Mutations in an antibody Fv against a Flavobacterium lipocalin-like domain-containing protein

Target sequence: MVACSSTDGNDSGKNSVTDNYFNPPTWIQGTWKEDTTGAILIFTTNDIKYSFNNNTTSFSREITKFSYDYPQQISSTSNLYIVDFTQGLKGTLVRFNFVNESGTKIKSQGYLAGNYTKQ

Starting Fv, numbered sequentially along each chain: VH: QVQLVQSGAEVKKPGASVKVSCKASGYTSNFYEAHWVRQAPGQGLEWMGEIDPLRGDTNYNEKFKSRVTMTRDTSTSTVYMELSSLRSEDTAVYYCARVDFFGPSALWGQGTTVTVSS VL: DIQMTQSPSSLSASVGDRVTITCRASQGISSRLAWYQQKPGKAPKLLIYSASRLGTGVPSRFSGSGSGTDFTFTISSLQPEDIATYYCQQLYSPPYTFGQGTKLEIK

Computed backbone of the complex, before any changes:
């Protein structure tokens, strides 16, 4: 089946099967603010986080609670990051679709659509 | 510890409108869908529609589409369902239900009794 | 619209009995089915989601199975507090319809 997700120092609480939920490419890593609403997207090496109204949500952590359907990376290029996951009770497919517009701008054409500026 | 608290009972005449509120207490998540379900006396459950409070998107059961409006106020974690042109067959308990976007949580409000009588 | 037909509409059983309720969809709904318990005067409570998965804090005597059009809900050993009406709901395609309910009584 699947290879281990990480070769870095193995820290407590990490599960090699669950470490592959998200793998954001380097160009998207960091903190991004939606130009209209001020909502925040945060991409790390293994997570996508969303912050709005003083509430921050980790997509990796929330999806990990329900290991029924893991995210699937569809594309990860220098200009495009697309990943699918399944919404909870309804089982609806959810697509993140991020486009690299410049070094300081990205666009979400999928879930959480909008224009985001690097912070 | 999430709790859904709905507005109080309403008595209405035919032709009026009613607006029911549903507030999430002790909870500020951005990721859920609010569903509205009604139950006439002695009857089963009937799905009326849903709203995504983050985006404001709605999806209504066609049976109610011409008379129902669902809205939200994100600053108070409150969703609303308004039903217009009320008839006696609209007499029911109206429930809001919160369906977690990520997981298996479906929490229900306590229900709001709406009585339509002349 | 997807019609959900529950059987039986009512049943009576003794404490300790195995209870089975079925739900049939008018078309395939994959495993996108939930089961709810509703006690008199109370809101429904989620018991089973995705046809077979237990909701949070739900006792293990409750279970569900099925896929496609035919679904089964089981209480392995009936308890006095299980007196309720049980509903299935399809979550495949709006409108997200419910079955007509099954009223469960204790002898």
């Amino acid at each position: 089946m699947v290879a281990c997700s990480s070769t870095d120092g193995n820290d407590s609480g990490k599960n090699s099967v669950t470490d592959n939920y998200f793998n954001p490419p380097t160009w998207i890593q960091g903190t991004w603010k939606e130009d209209t609403t001020g909502a925040i997207l945060i991409f790390t090496t293994n997570d996508i986080k969303y912050s709005f109204n003083n509430n921050t949500t980790s997509f990796s952590r929330e999806i990990t609670k329900f290991s029924y359907d893991y995210p699937q990376q569809i594309s990860s290029t220098s200009n495009l990051y697309i990943v699918d996951f399944t919404q909870g009770l309804k089982g609806t497919l959810v697509r993140f679709n991020f486009v690299n517009e410049s070094g300081t701008k990205i666009k979400s054409q999928g879930y959480l659509a909008g224009n985001y500026t690097k912070q | 510890q999430v709790q859904l608290v709905q507005s109080g009972a309403e008595v209405k005449k035919p032709g009026a409108s009613v607006k029911v509120s549903c507030k999430a207490s002790g909870y500020t998540s951005n990721f859920y869908e609010a569903h509205w379900v009604r139950q006439a006396p002695g009857q089963g459950l009937e799905w009326m529609g849903e709203i995504d409070p983050l985006r404001g998107d709605t999806n209504y059961n066609e049976k109610f589409k011409s008379r129902v409006t669902m809205t939200r106020d994100t600053s108070t974690s409150t969703v609303y369902m308004e039903l217009s042109s009320l008839r006696s067959e609209d007499t029911a308990v109206y429930y809001c239900a919160r369906v977690d976007f990520f997981g298996p949580s479906a929490l229900w409000g306590q229900g709001t009794t709406v009585t339509v009588s002349s | 619209d997807i019609q959900m037909t529950q059987s039986p509409s009512s049943l009576s059983a003794s404490v300790g009995d195995r209870v089975t309720i079925t739900c049939r969809a008018s078309q395939g709904i994959s495993s996108r089915l939930a089961w709810y318990q509703q006690k008199p005067g109370k809101a429904p409570k989620l018991l089973i989601y995705s046809a077979s998965r237990l909701g949070t804090g739900v006792p293990s005597r409750f279970s569900g199975s099925g896929s496609g059009t035919d679904f089964t809900f089981t209480i392995s050993s009936l308890q006095p507090e299980d007196i309720a009406t049980y509903y299935c709901q399809q979550l495949y395609s709006p409108p997200y319809t419910f079955g007509q309910g099954t009223k469960l009584e204790i002898k």

All structures and binding effects described here were computed predictions, not measurements.

The first candidate was heavy F101E in CDR-H3. Phe101 lay against target Phe85, Gln87, Val94 and Tyr111, and its backbone hydrogen-bonded to that of Gly88. The variant's predicted affinity decreased sharply. It could not be placed reliably on the target, probably because a carboxylate is costly to bury among largely nonpolar side chains.

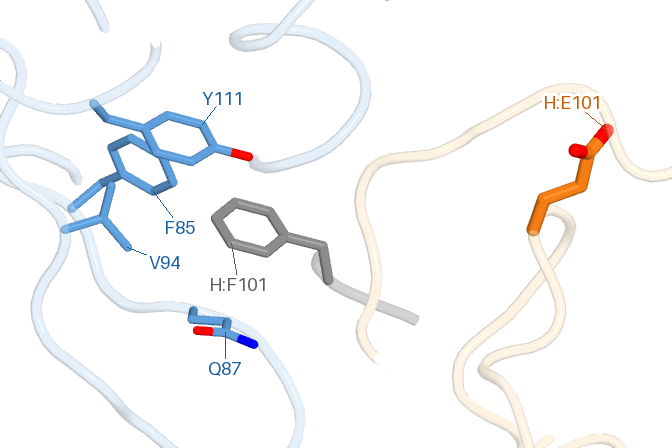
Heavy F101E overlaid on the earlier pose, with the old side chain gray, the new one orange and target Phe85, Gln87, Val94 and Tyr111 blue. The close-ups each come from a single predicted structure, whose polar contacts are dashed; only those that persist from model to model count as bonds in the text.

Next came heavy P104R, in the same loop, where Pro104 rested against Phe66 of a target helix. Relative to the starting design, predicted affinity was greatly lowered. No dependable complex emerged. Proline's compact ring may have both fitted against Phe66 and held the loop in shape, in ways a long, flexible arginine could not.

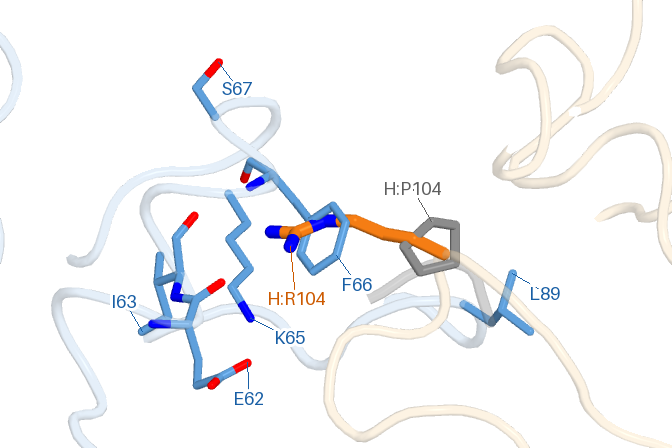
Heavy P104R overlaid on the earlier pose, near target Glu62, Lys65 and Phe66.

Heavy D57T changed a CDR-H2 aspartate that had no consistent contact with the target. The mutation was predicted to benefit binding and was carried forward. Thr57 of the heavy chain also stayed clear of the target, so the contacts did not explain the gain.

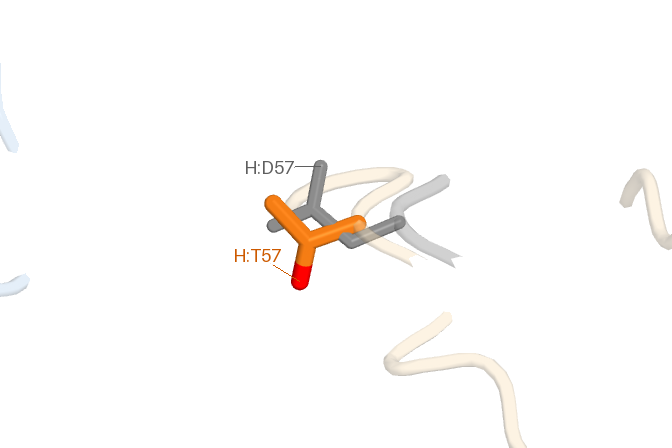
Heavy D57T, with no target residue close enough to be drawn.

Light R32K altered CDR-L1, where Arg32 hydrogen-bonded to the backbone of target Lys90. It did essentially nothing to predicted binding, and arginine was retained. Lys32 hydrogen-bonded to the backbone of target Gly91 and lay against that residue, while heavy Phe102 gained a backbone hydrogen bond with target Gly88. Either long, positive side chain apparently could reach this target loop.

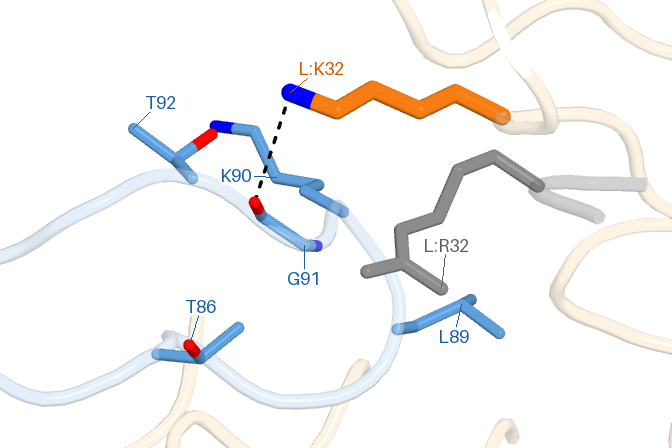
Light R32K beside target Lys90, Gly91 and Thr92.

The next candidate was heavy S29I/G103M. Ser29 in CDR-H1 grazed target Asn55, and Gly103 in CDR-H3 brushed Phe66, Gly88 and Leu89. Computed affinity fell steeply against the best design so far. The binding arrangement became uncertain, and the loss could not be assigned to either new hydrophobic side chain.

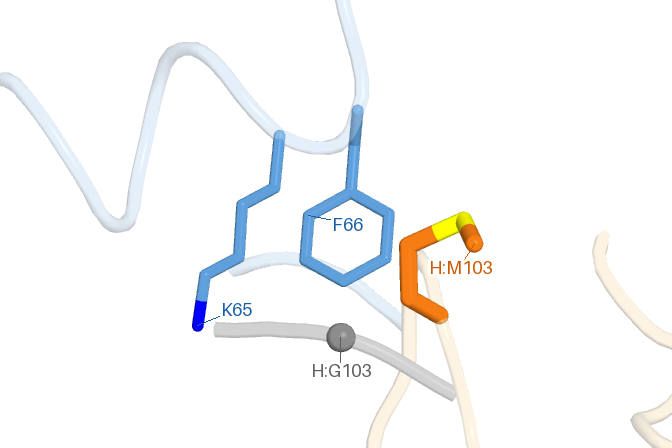
Heavy G103M overlaid on the earlier pose, near target Lys65 and Phe66.

Heavy F102L was then paired with light R32K. Phe102 in CDR-H3 sat against target Thr57, Phe59, Glu62 and Ile63, while light Arg32 bonded to the target Lys90 backbone. Predicted affinity was much lower, and no reliable complex was found. Since R32K alone had been neutral, F102L was the likely cause. Leucine may have been unable to cover the helical surface as the broad aromatic ring did.

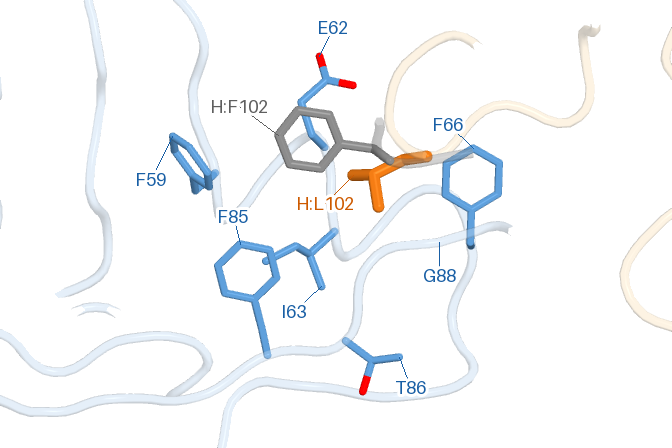
Heavy F102L overlaid on the earlier pose, near target Phe59, Glu62, Ile63 and Phe66.

Heavy F31Y/F102L combined that leucine with a change in CDR-H1. Phe31 nestled among target Tyr50, Thr57, Phe59, Tyr111 and Leu112, and Phe102 had the contacts just described. The pair was predicted to be strongly detrimental, leaving no trustworthy placement. F102L could have accounted for this, so the effect of the added hydroxyl at heavy position 31 remained unknown.

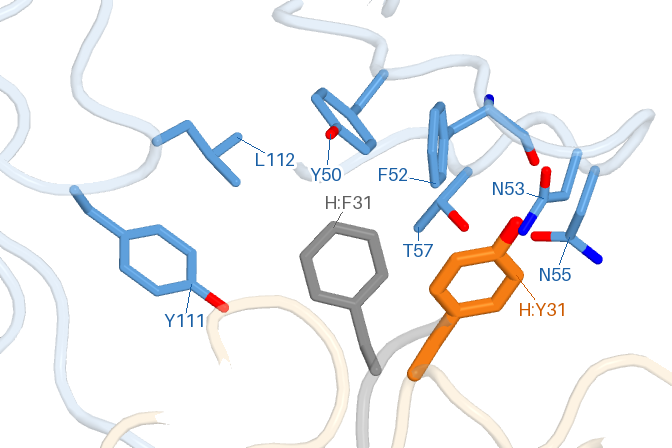
Heavy F31Y overlaid on the earlier pose, among target Tyr50, Thr57, Tyr111 and Leu112.

Heavy L54Y/F102I replaced Leu54 in CDR-H2, which leaned on target Tyr50 and Phe52, along with Phe102 at the helix. The candidate greatly reduced predicted binding, and its position on the target was unresolved. Neither mutation was isolated, but the result fitted a preference for an aromatic ring over a branched aliphatic group at heavy position 102.

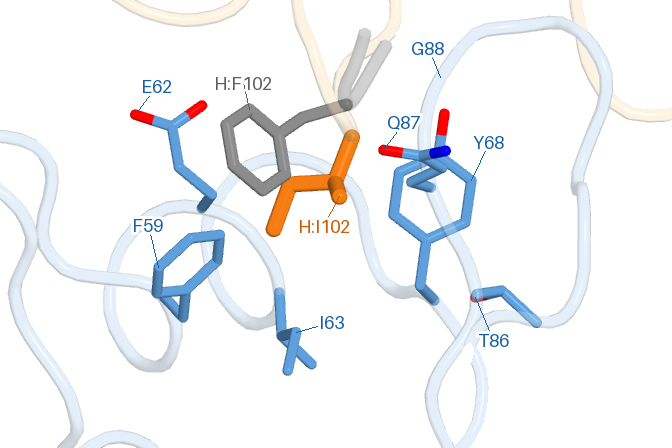
Heavy F102I near target Phe59, Glu62 and Ile63.

Light R32T again replaced the arginine that bonded to the target Lys90 backbone. The variant's expected affinity decreased. Thr32 only skimmed target Lys90, and the hydrogen bond was gone. Threonine was probably too short to reach the backbone that both arginine and lysine had engaged.

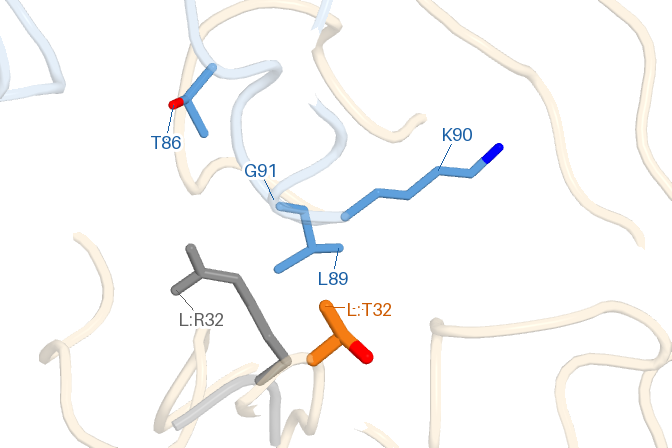
Light R32T near target Leu89, Lys90 and Gly91.

Heavy S29R/N30L changed adjacent CDR-H1 residues. Ser29 lightly touched target Asn55, and Asn30 hydrogen-bonded to the backbone of target Phe52. Predicted affinity was raised, and this became the best design so far. Arg29 formed a salt bridge with target Glu62, although it also approached the positive Lys65. Leu30 traded the hydrogen bond for close contact with target Tyr50 and Asn55, and heavy Phe102 now reached target Phe66. The charge pair, the added nonpolar contact or both may have helped.

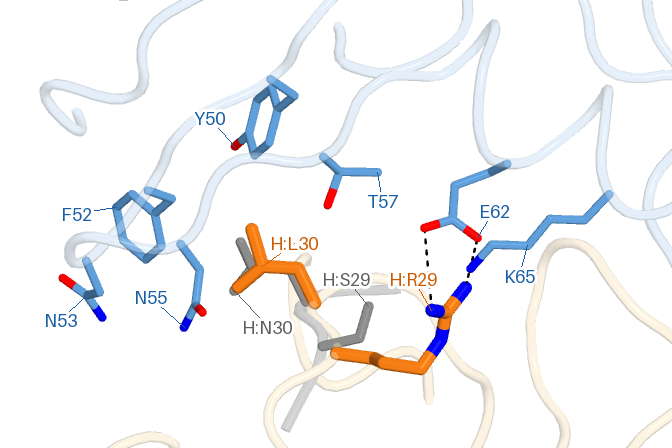
Heavy S29R/N30L with target Tyr50, Asn55, Glu62 and Lys65.

Heavy P104Y put an aromatic residue in place of the proline resting on target Phe66. It was predicted to be highly detrimental relative to the best design so far, and no convincing complex formed. With arginine and tyrosine both disfavored, the position seemed to need proline's small size or its restraint on the backbone.

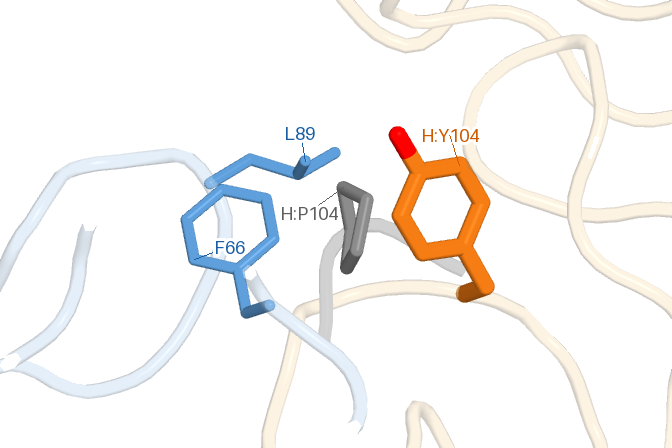
Heavy P104Y overlaid on the earlier pose, near target Phe66 and Leu89.

Heavy G103K added a side chain where glycine had only brushed target Phe66, Gly88 and Leu89. It improved predicted binding and was kept. Lys103 lay against target Phe66, plausibly through the nonpolar part of its side chain. Light Arg32 shifted its hydrogen bonding from the target Gly91 backbone to the Lys90 backbone and Thr92, and light Tyr96 gained a hydrogen bond to target Lys90. Light Leu91 lost contact with target Leu89, and heavy Arg29 no longer sat close to target Lys65. These shifts may have shared in the gain. Heavy position 103 evidently had room for a long side chain, so bulk there was an unlikely explanation for the S29I/G103M result.

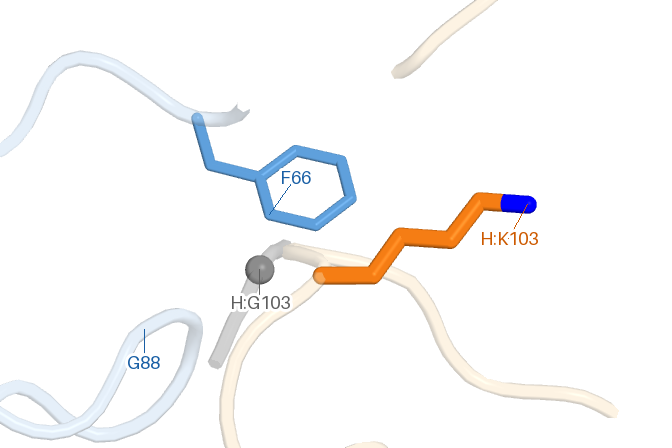
Heavy G103K beside target Phe66 and Gly88.

Heavy Y27L/L54Y changed Tyr27 in CDR-H1, which made no lasting target contact, and Leu54, which touched target Tyr50. Modelled affinity decreased. Neither new residue held a contact with the target. Light Arg32 lost its bond to target Thr92 and regained one to the Gly91 backbone, while light Leu91 returned to target Leu89. Losing the Tyr50 contact may have mattered, but so might a change in CDR-H1 shape.

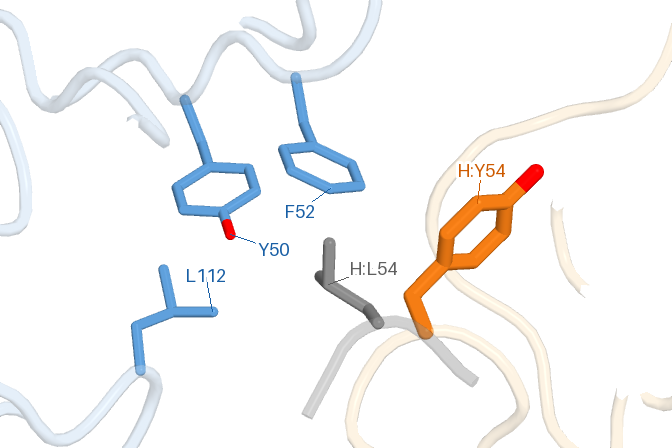
Heavy L54Y near target Tyr50, Phe52 and Leu112.

Heavy P53F/R55I altered CDR-H2, where Pro53 made no persistent target contact and Arg55 lay against target Tyr111. Predicted affinity was raised over the best design so far, and both mutations were kept. Phe53 stayed off the target, while Ile55 maintained the Tyr111 contact. Heavy Asp52 gained a hydrogen bond to target Tyr111, and heavy Phe101 lost contact with target Val94. The loop may have settled more favorably around Tyr111, though neither mutation could be credited alone.

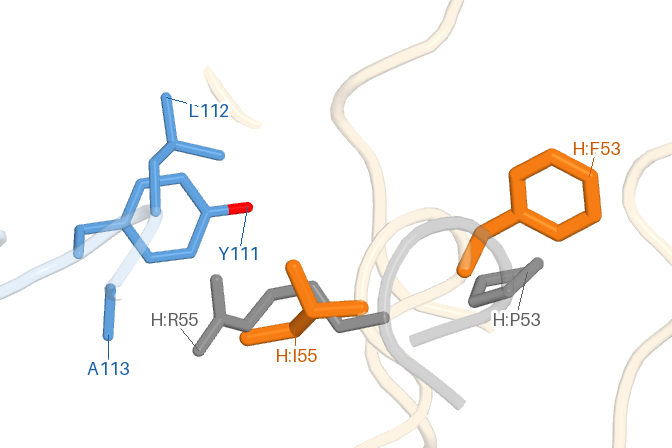
Heavy P53F/R55I near target Tyr111, Leu112 and Ala113.

That candidate was the best overall, carrying heavy S29R/N30L/P53F/R55I/D57T/G103K and an unchanged light chain. It had a confidently modelled interface and was predicted to bind far better than the starting design.

Final Fv: VH: QVQLVQSGAEVKKPGASVKVSCKASGYTRLFYEAHWVRQAPGQGLEWMGEIDFLIGTTNYNEKFKSRVTMTRDTSTSTVYMELSSLRSEDTAVYYCARVDFFKPSALWGQGTTVTVSS VL: DIQMTQSPSSLSASVGDRVTITCRASQGISSRLAWYQQKPGKAPKLLIYSASRLGTGVPSRFSGSGSGTDFTFTISSLQPEDIATYYCQQLYSPPYTFGQGTKLEIK

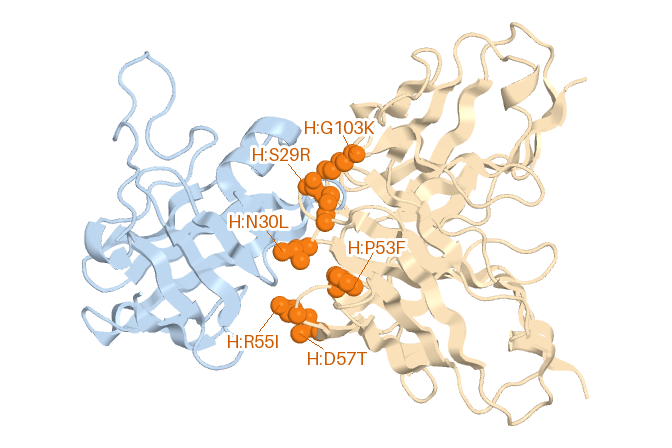
The final complex, with the target pale blue, the binder pale orange and side chains that differ from the start shown as orange spheres.

For this target, the predictions favored a CDR-H3 with Phe101 against target Gln87 and Tyr111, Phe102 against the helical residues Phe59, Glu62 and Ile63, and Lys103 and Pro104 against Phe66. Heavy Leu30, Phe31, Leu54 and Ile55 supplied nonpolar cover for the patch spanning target Tyr50 and Tyr111, with heavy Asp52 bonding to Tyr111 and heavy Arg29 pairing with target Glu62. Most of these were not tested singly.

At the target's Leu89–Lys90 loop, the models favored a long, positive hydrogen-bond donor at light position 32. They also placed heavy Glu33 and Glu50 in salt bridges with Lys90, and heavy Val99 and light Leu46, Tyr49, Leu91 and Tyr96 around the loop, though none of these was varied. The predictions argued against a carboxylate at heavy 101, a bulky replacement for heavy Pro104, a short side chain at light 32 and, on evidence from paired mutations, leucine or isoleucine at heavy 102 and possibly tyrosine at heavy 54.